Researcher: The target is a bacterial small heat shock protein: MEEMPMNYIKISLDDEITETAREFEKTIDDMFHMINSGYSVSQRTWRPQMDIYESPDRLIIFAEMAGVKREHIHLEISSRTVKVYGRRTTGAGIGNARYHLAEIPFGYFERSLVLPAPIDTDSAEAVYADGLLEIRMTKLPLSKVHKIMFQHR

The starting design is this nanobody: EVQLVESGGGLVQPGGSLTLSCAASGSISSINRMAWYRQAPGKKRELVAEIYRSEVASYMDSVKGRFTISRDNAKNSVYLQMNSLRAEDTAVYYCAARLTRIYTPGNLHWGQGTLVTVSS

Computed backbone of the complex, before any changes:
């Protein structure tokens, strides 16, 4: 009957339809909630470096996530926000080894961005290639923005 | 599985108008993105216009103000209204659909195309 106050869409880069992707998303949300609650002080979330860039009709986000498996990348997108989260697993199983330098972050990542303009969530699409996540979104046209404002008065 | 069939192409004089139609074999209400592409001889295929389930549309710069894309879920159809046609608009026009939000070239379903020729 009533719509939710925030219209979020969720995108899993592996497969939007699989039951596995839905279960994985819930597991990631649960783990992320634990980290934010401080239950695992030894685990750190890292934040991917990102660009937001705007053309007349679109907003485009690039996120650098080399080494992250496509199936471990998740997006939550609303008209004004984008959340990117997931995990980067540690390197190949290096047994009987020690680090001399360890600067590459591994483990859970999360970053939330407030968008400079409202977007059509149905237009949100993504591709992940060569360690770079690209998210494309079409901005809401002015006529749709005005209609929404009048409907909520 | 979606099958797309274009129609409405033909010969038209500069400044004229055409409406292209794309009929789908399945319901388009479940298809998030529909689009029109075109390919002129010797050139690569280019995106002309796209429309999402929300009915928000986007256009390439050279057709803004002249072309309008729309979708009609009841008729399982997507349309391209082309006004103020120019010789450079001559091309085979293709209807395309993407069923997922993962955009790659291999994720598109294509129609067979309809020829538009703008000539005096």
């Amino acid at each position: 009957m009533e719509e939710m106050p925030m219209n979020y869409i969720k995108i899993s880069l592996d497969d939007e339809i699989t039951e596995t992707a839905r279960e994985f998303e819930k597991t990631i949300d649960d783990m992320f909630h634990m980290i934010n609650s401080g239950y695992s002080v030894s685990q750190r979330t890292w934040r991917p470096q990102m660009d937001i860039y705007e053309s007349p009709d679109r907003l485009i986000i690039f996120a650098e996530m080399a080494g992250v498996k496509r199936e471990h990348i998740h997006l939550e997108i609303s008209s004004r926000t984008v959340k990117v989260y997931g995990r980067r697993t540690t390197g190949a199983g290096i047994g009987n080894a020690r680090y001399h330098l360890a600067e590459i972050p591994f483990g859970y990542f999360e970053r939330s961005l407030v968008l400079p303009a409202p977007i059509d969530t149905d237009s949100a699409e993504a591709v992940y290639a060569d360690g770079l996540l690209e998210i494309r979104m079409t901005k809401l046209p002015l006529s749709k923005v005005h209609k929404i404002m009048f409907q909520h008065r | 599985e979606v099958q797309l069939v274009e129609s409405g192409g033909g010969l038209v004089q500069p400044g004229g108008s055409l409406t292209l139609s794309c009929a789908a074999s399945g319901s388009i209400s479940s298809i998030n993105r529909m689009a029109w592409y075109r390919q002129a001889p010797g050139k690569k295929r280019e995106l002309v216009a796209e429309i999402y389930r929300s009915e928000v549309a986007s256009y390439m710069d050279s057709v803004k103000g002249r072309f309008t894309i729309s979708r009609d879920n009841a008729k399982n159809s997507v349309y391209l209204q082309m006004n103020s046609l120019r010789a450079e608009d001559t091309a085979v026009y293709y209807c395309a659909a993407r069923l997922t939000r993962i955009y790659t070239p291999g994720n598109l379903h294509w129609g067979q195309g309809t020829l538009v020729t703008v000539s005096s």

How does it sit on the target?

Modeller: The structures and binding effects here all come from prediction, so they are plausible estimates rather than measurements. Numbering runs sequentially along each chain, not by an antibody scheme.

The binder's CDR2 lies against the target around Asp120 to Ser123, and all three CDRs touch target Asp122. CDR3 pairs backbone to backbone with the target strand at Ala126 and rests on target Ile9, Ile11 and Leu13. Binder Glu50, Lys64 and Arg98 form salt bridges with target Arg58, Asp57 and Glu125, respectively. This is the working design until a mutant outranks it and becomes the new comparison.

Researcher: Gain, loss or no change from binder Arg98 to Asn, in CDR3?

Modeller: A predicted loss. Arginine lies against target Glu125 and pairs with its negative charge. Asparagine is shorter and neutral, so it cannot make that salt bridge, which may be why the mutant has no reliable placement on the target. Arg98 stays.

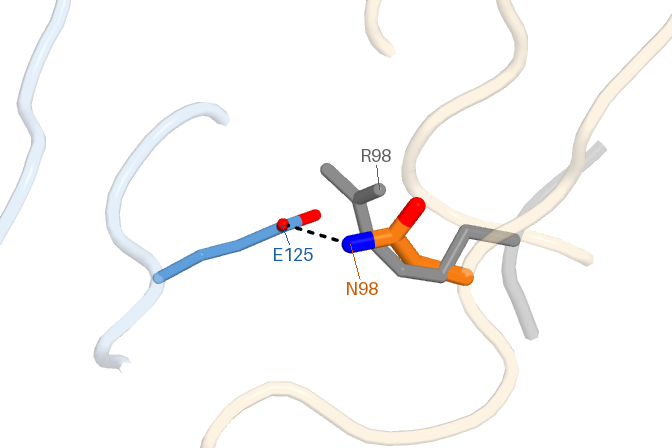
Binder Arg98 to Asn beside target Glu125, with the old side chain gray, the new one orange and the target's residues blue. Throughout, dashed lines are the polar contacts of just the one model drawn; the text goes by what most predictions agree on, which may be fewer bonds.

Researcher: How does Thr104 to Asp, also in CDR3, affect the thermodynamic favourability of binding?

Modeller: It is predicted to be about the same. Threonine only grazes target Val127, and aspartate finds no lasting partner, so little seems to be at stake here. The working design keeps Thr104.

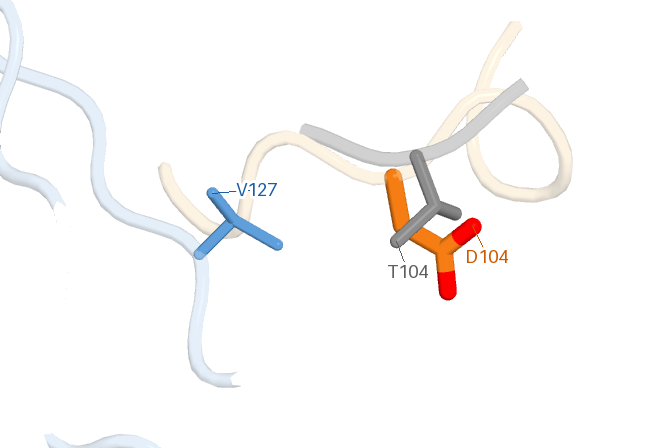
Binder Thr104 to Asp, with target Val127.

Researcher: True or false: Arg101 to Ile in CDR3 would boost the binder's affinity.

Modeller: False; predicted affinity goes down. Arginine rests against target Ile9, Ile11 and Asp122, forms a salt bridge with that aspartate, and hydrogen-bonds to the target backbone at Thr121, Asp122 and Ala124. Its own backbone pairs with target Ala126. The mutant's position is uncertain, probably because isoleucine offers a hydrophobic surface but none of the side-chain hydrogen bonds.

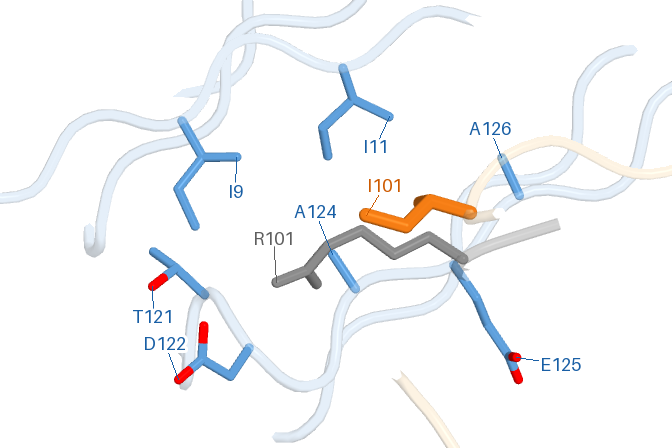
Binder Arg101 to Ile, with target Ile9, Ile11, Thr121, Asp122 and Ala124.

Researcher: Tighter or looser binding after Tyr52 to Thr, in CDR2?

Modeller: Looser, by prediction. The tyrosine lies across target Asp122 and Ser123, whereas the mutant settles into no clear arrangement. Threonine may be too short to cover that surface.

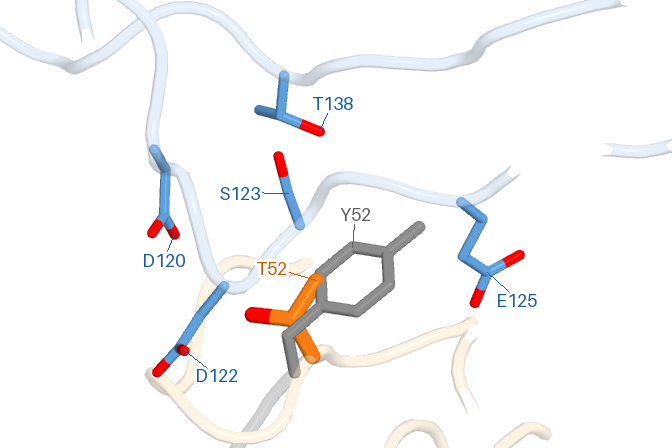
Binder Tyr52 to Thr, with target Asp122, Ser123 and Glu125.

Researcher: I'm worried Tyr52 to Val might wreck binding. Should I be?

Modeller: Yes, binding is predicted to worsen, again without a dependable pose. Valine resembles threonine in shape but is nonpolar. That both fall behind suggests the ring's reach over target Asp122 and Ser123 matters more than the polarity of a small substitute. Tyr52 stays.

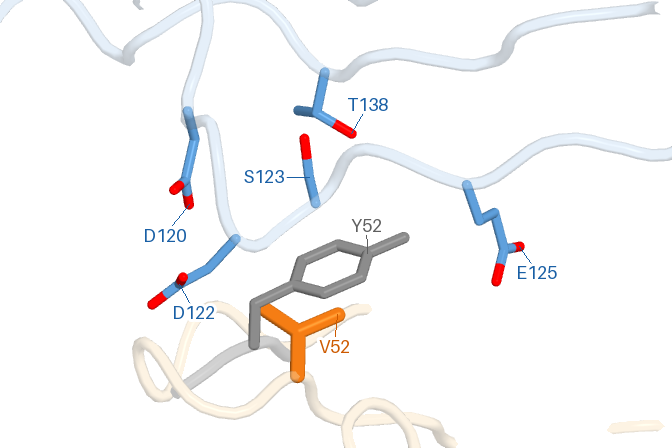
Binder Tyr52 to Val, with target Asp122, Ser123 and Glu125.

Researcher: Gain, loss or no change from binder Arg101 to Lys?

Modeller: A computed loss, with no well-defined complex. Lysine keeps the positive charge, but lacks arginine's flat guanidinium group, which can donate hydrogen bonds across a broad edge. The target backbone at Thr121, Asp122 and Ala124 seems to call for that geometry.

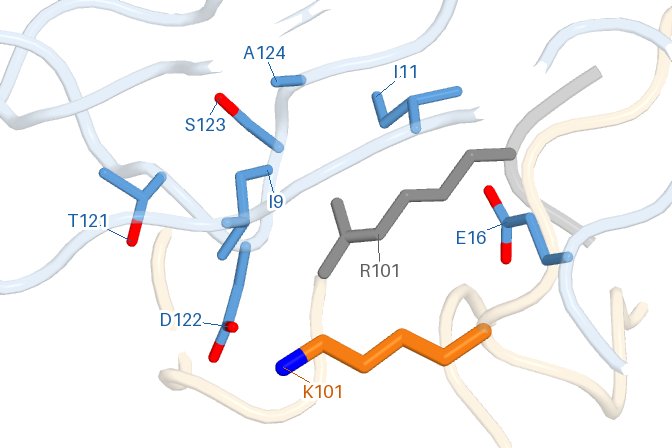
Binder Arg101 to Lys, overlaid on the working design's pose, with target Thr121, Asp122 and Ala124.

Researcher: What does Arg101 to Gly do to the favourability of binding?

Modeller: It is expected to go down. Glycine removes the side chain that spans target Ile9, Ile11 and Asp122, and may make the loop floppier. No trustworthy placement emerges, and the working design retains Arg101.

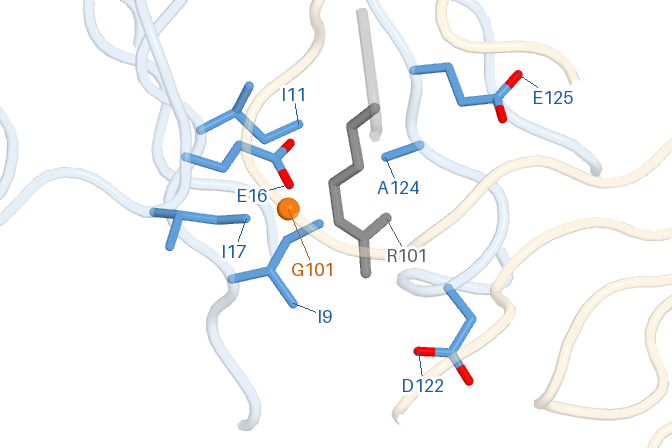
Binder Arg101 to Gly, overlaid on the working design's pose, with target Ile9, Ile11 and Asp122.

Researcher: True or false: Asn32 to Arg, in CDR1, would raise affinity.

Modeller: True, modelled affinity goes up. Asparagine hydrogen-bonds to the backbone of target Asp122, while arginine forms a salt bridge with its side chain. Nearby, binder Tyr52 gains packing and a hydrogen bond with target Glu125, and the backbone of binder Arg53 bonds to Asp122. Binder Arg101 gives up its packing and salt bridge with that aspartate. A long, positive side chain plausibly suits this acidic patch, though the gain may reflect the whole rearrangement. Arg32 joins the working design.

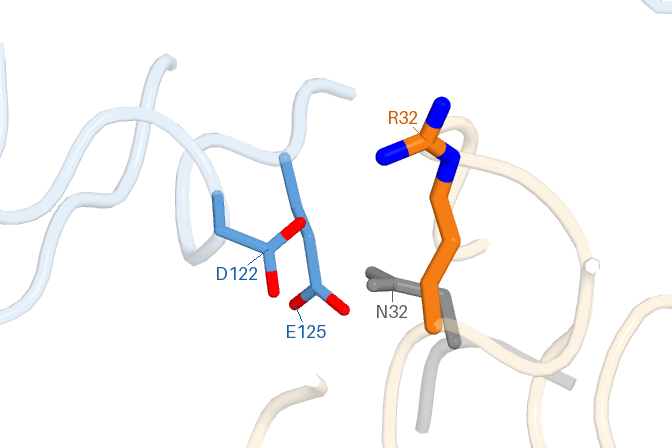
Binder Asn32 to Arg, with target Asp122 and Glu125.

Researcher: Tighter or looser after Ile102 to Leu, in CDR3?

Modeller: Looser, as modelled. Isoleucine touches target Leu13 and Asp15, but leucine, which branches farther from the backbone, keeps only Leu13. Binder Arg33 also ends up near target Arg58, bringing like charges together. Either change could contribute, and Ile102 stays.

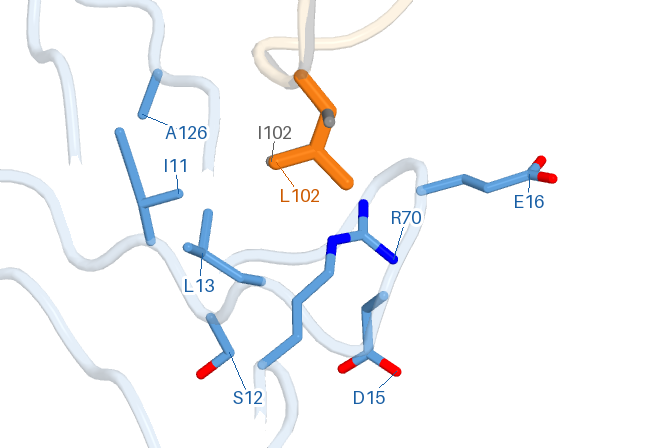
Binder Ile102 to Leu, with target Ile11, Leu13 and Asp15.

Researcher: Should I worry that Glu50 to Ala, in CDR2, might spoil binding?

Modeller: Yes, binding is predicted to worsen greatly. Glutamate forms a salt bridge with target Arg58, and alanine has neither the charge nor the reach. The mutant cannot be placed with confidence, suggesting that this pair is an anchor.

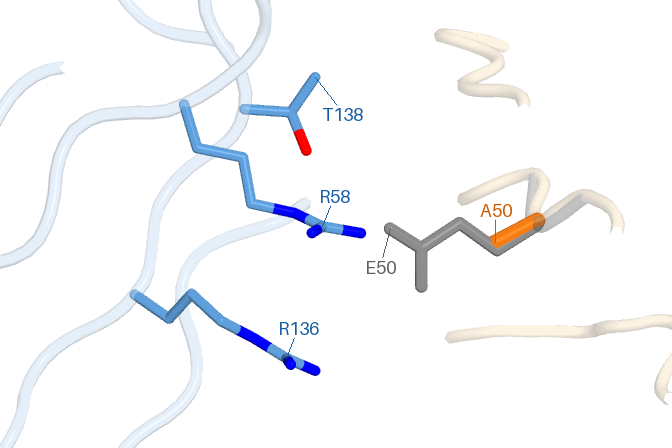
Binder Glu50 to Ala, overlaid on the working design's pose, with target Arg58, Arg136 and Thr138.

Researcher: Gain, loss or no change from binder Arg98 to Glu?

Modeller: A large predicted loss, with no settled binding arrangement. The replacement reverses the charge facing target Glu125, presumably turning a salt bridge into repulsion.

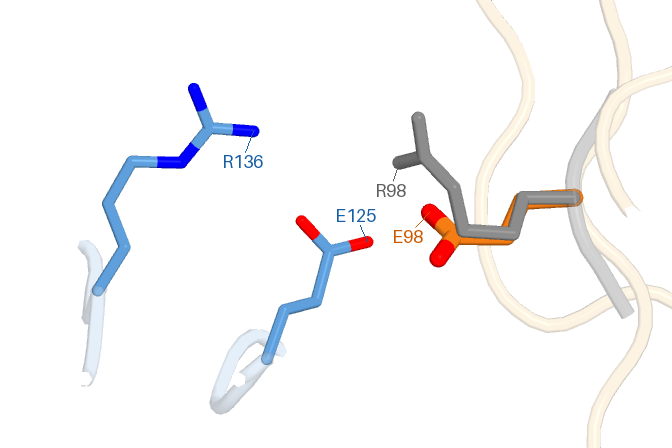
Binder Arg98 to Glu, overlaid on the working design's pose, with target Glu125 and Arg136.

Researcher: How is the favourability of binding affected by Arg98 to Asp?

Modeller: It falls sharply in the prediction, and the pose is again uncertain. This shorter acid cannot pair with target Glu125 either. Asparagine, glutamate and aspartate all remove the positive charge, which seems the common cost. Arg98 remains.

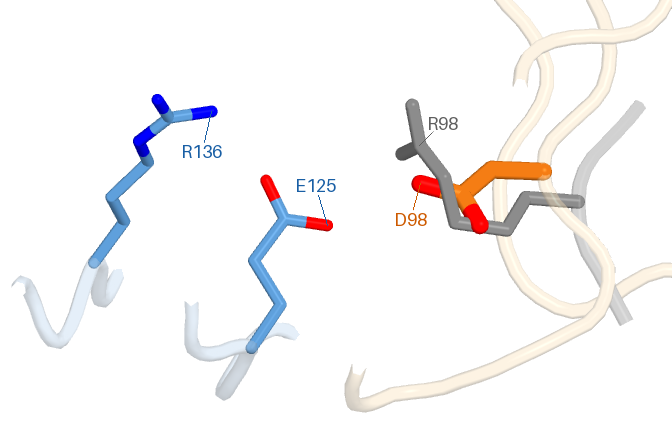
Binder Arg98 to Asp, with target Glu125 and Arg136.

Researcher: True or false: binder Tyr52 to Leu would boost affinity.

Modeller: False; computed affinity drops steeply. In the working design, tyrosine covers target Asp122, Ser123 and Glu125 and hydrogen-bonds to the glutamate. Leucine is larger than valine or threonine, but still lacks the flat ring and its distant hydroxyl, which may explain why no convincing complex forms.

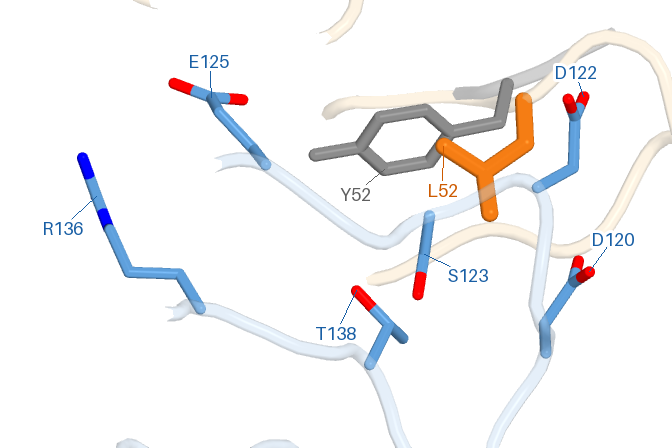
Binder Tyr52 to Leu, with target Asp122, Ser123 and Glu125.

Researcher: Tighter or looser after Ser58 to Thr, in the binder's CDR2?

Modeller: Tighter, by prediction. Both residues sit against target Asp57 and hydrogen-bond to target Arg58. Threonine keeps the hydroxyl and adds a methyl group, but the unchanged contacts do not explain the gain. Thr58 is carried forward with Arg32.

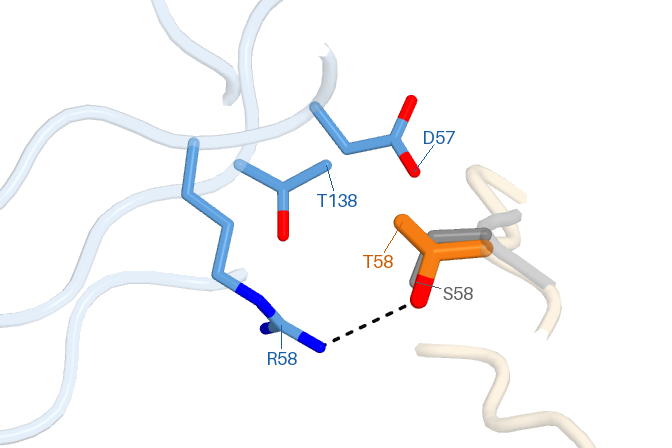
Binder Ser58 to Thr, with target Asp57, Arg58 and Thr138.

Researcher: I'm worried Tyr103 to Trp, in CDR3, might wreck binding. Should I be?

Modeller: Yes, binding is expected to be far weaker. Tyrosine lies against target Glu125, Ala126, Val127, Glu134 and Arg136, hydrogen-bonds to Glu134, and pairs its backbone with Ala126. Tryptophan leaves the binder without a reliable position. Its larger rings may not fit while that backbone pairing holds.

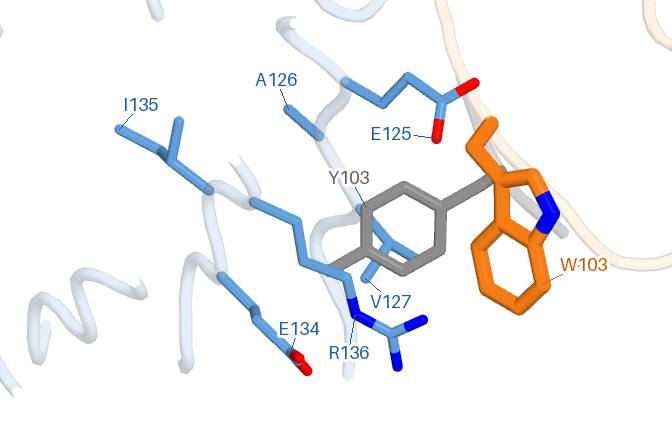
Binder Tyr103 to Trp, overlaid on the working design's pose, with target Ala126, Val127, Glu134 and Arg136.

Researcher: Gain, loss or no change from Tyr103 to Ala?

Modeller: A predicted gain. Alanine still touches target Glu125 and keeps the backbone hydrogen bond to target Ala126, while shedding tyrosine's other contacts. Those losses alone do not explain an improvement. Taken with tryptophan, the result suggests that less bulk lets the backbones pair more comfortably. Ala103 enters the working design.

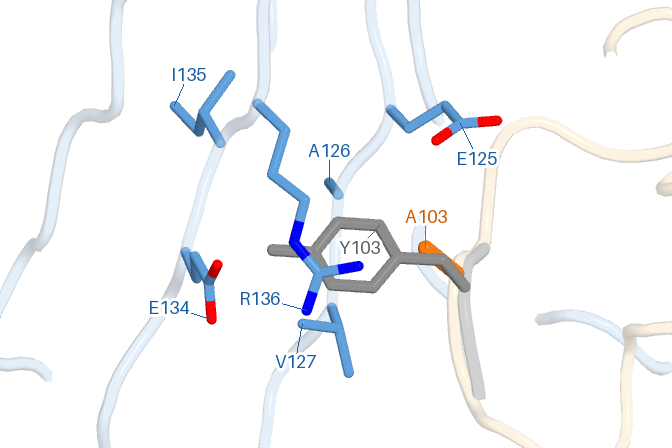
Binder Tyr103 to Ala, with target Glu125, Ala126, Val127, Glu134 and Arg136.

Researcher: Which design ranks highest overall?

Modeller: The one combining Asn32 to Arg, Ser58 to Thr and Tyr103 to Ala. It ranks far above the start in predicted binding, with moderate confidence in its modelled interface.

Its sequence is: EVQLVESGGGLVQPGGSLTLSCAASGSISSIRRMAWYRQAPGKKRELVAEIYRSEVATYMDSVKGRFTISRDNAKNSVYLQMNSLRAEDTAVYYCAARLTRIATPGNLHWGQGTLVTVSS

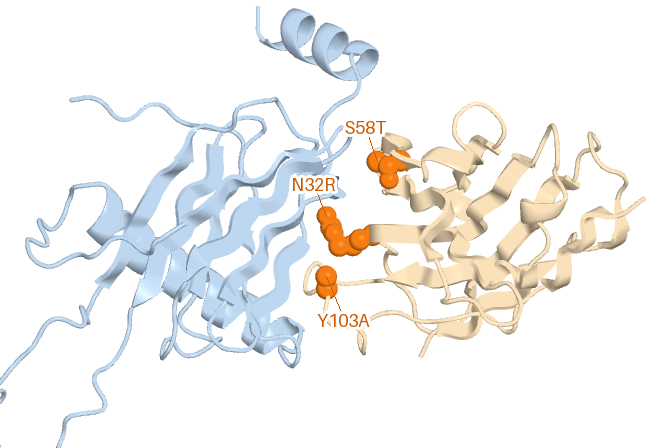
The whole final complex, with the target pale blue, the binder pale orange and the changed binder side chains Arg32, Thr58 and Ala103 as orange spheres.

Researcher: What does this target want from a binder?

Modeller: The predictions favour matched charges: binder arginines at 32 and 98 facing target Asp122 and Glu125, and binder Glu50 facing target Arg58. They also favour particular shapes on the binder: Arg101 to hydrogen-bond with the target backbone, the Tyr52 ring over target Asp122 and Ser123, Ile102 against target Leu13 and Asp15, threonine at 58, and a small alanine at 103, where the backbones pair. Binder Arg53, Ser54, Val56 and Lys64 make contacts too, though no mutant tests them.

The replacements to avoid are those that remove the binder's charge at 50 or 98, put an acid at 98, swap the ring at 52 for a smaller side chain, or put tryptophan at 103. Even close relatives, lysine at 101 and leucine at 102, are predicted to weaken binding.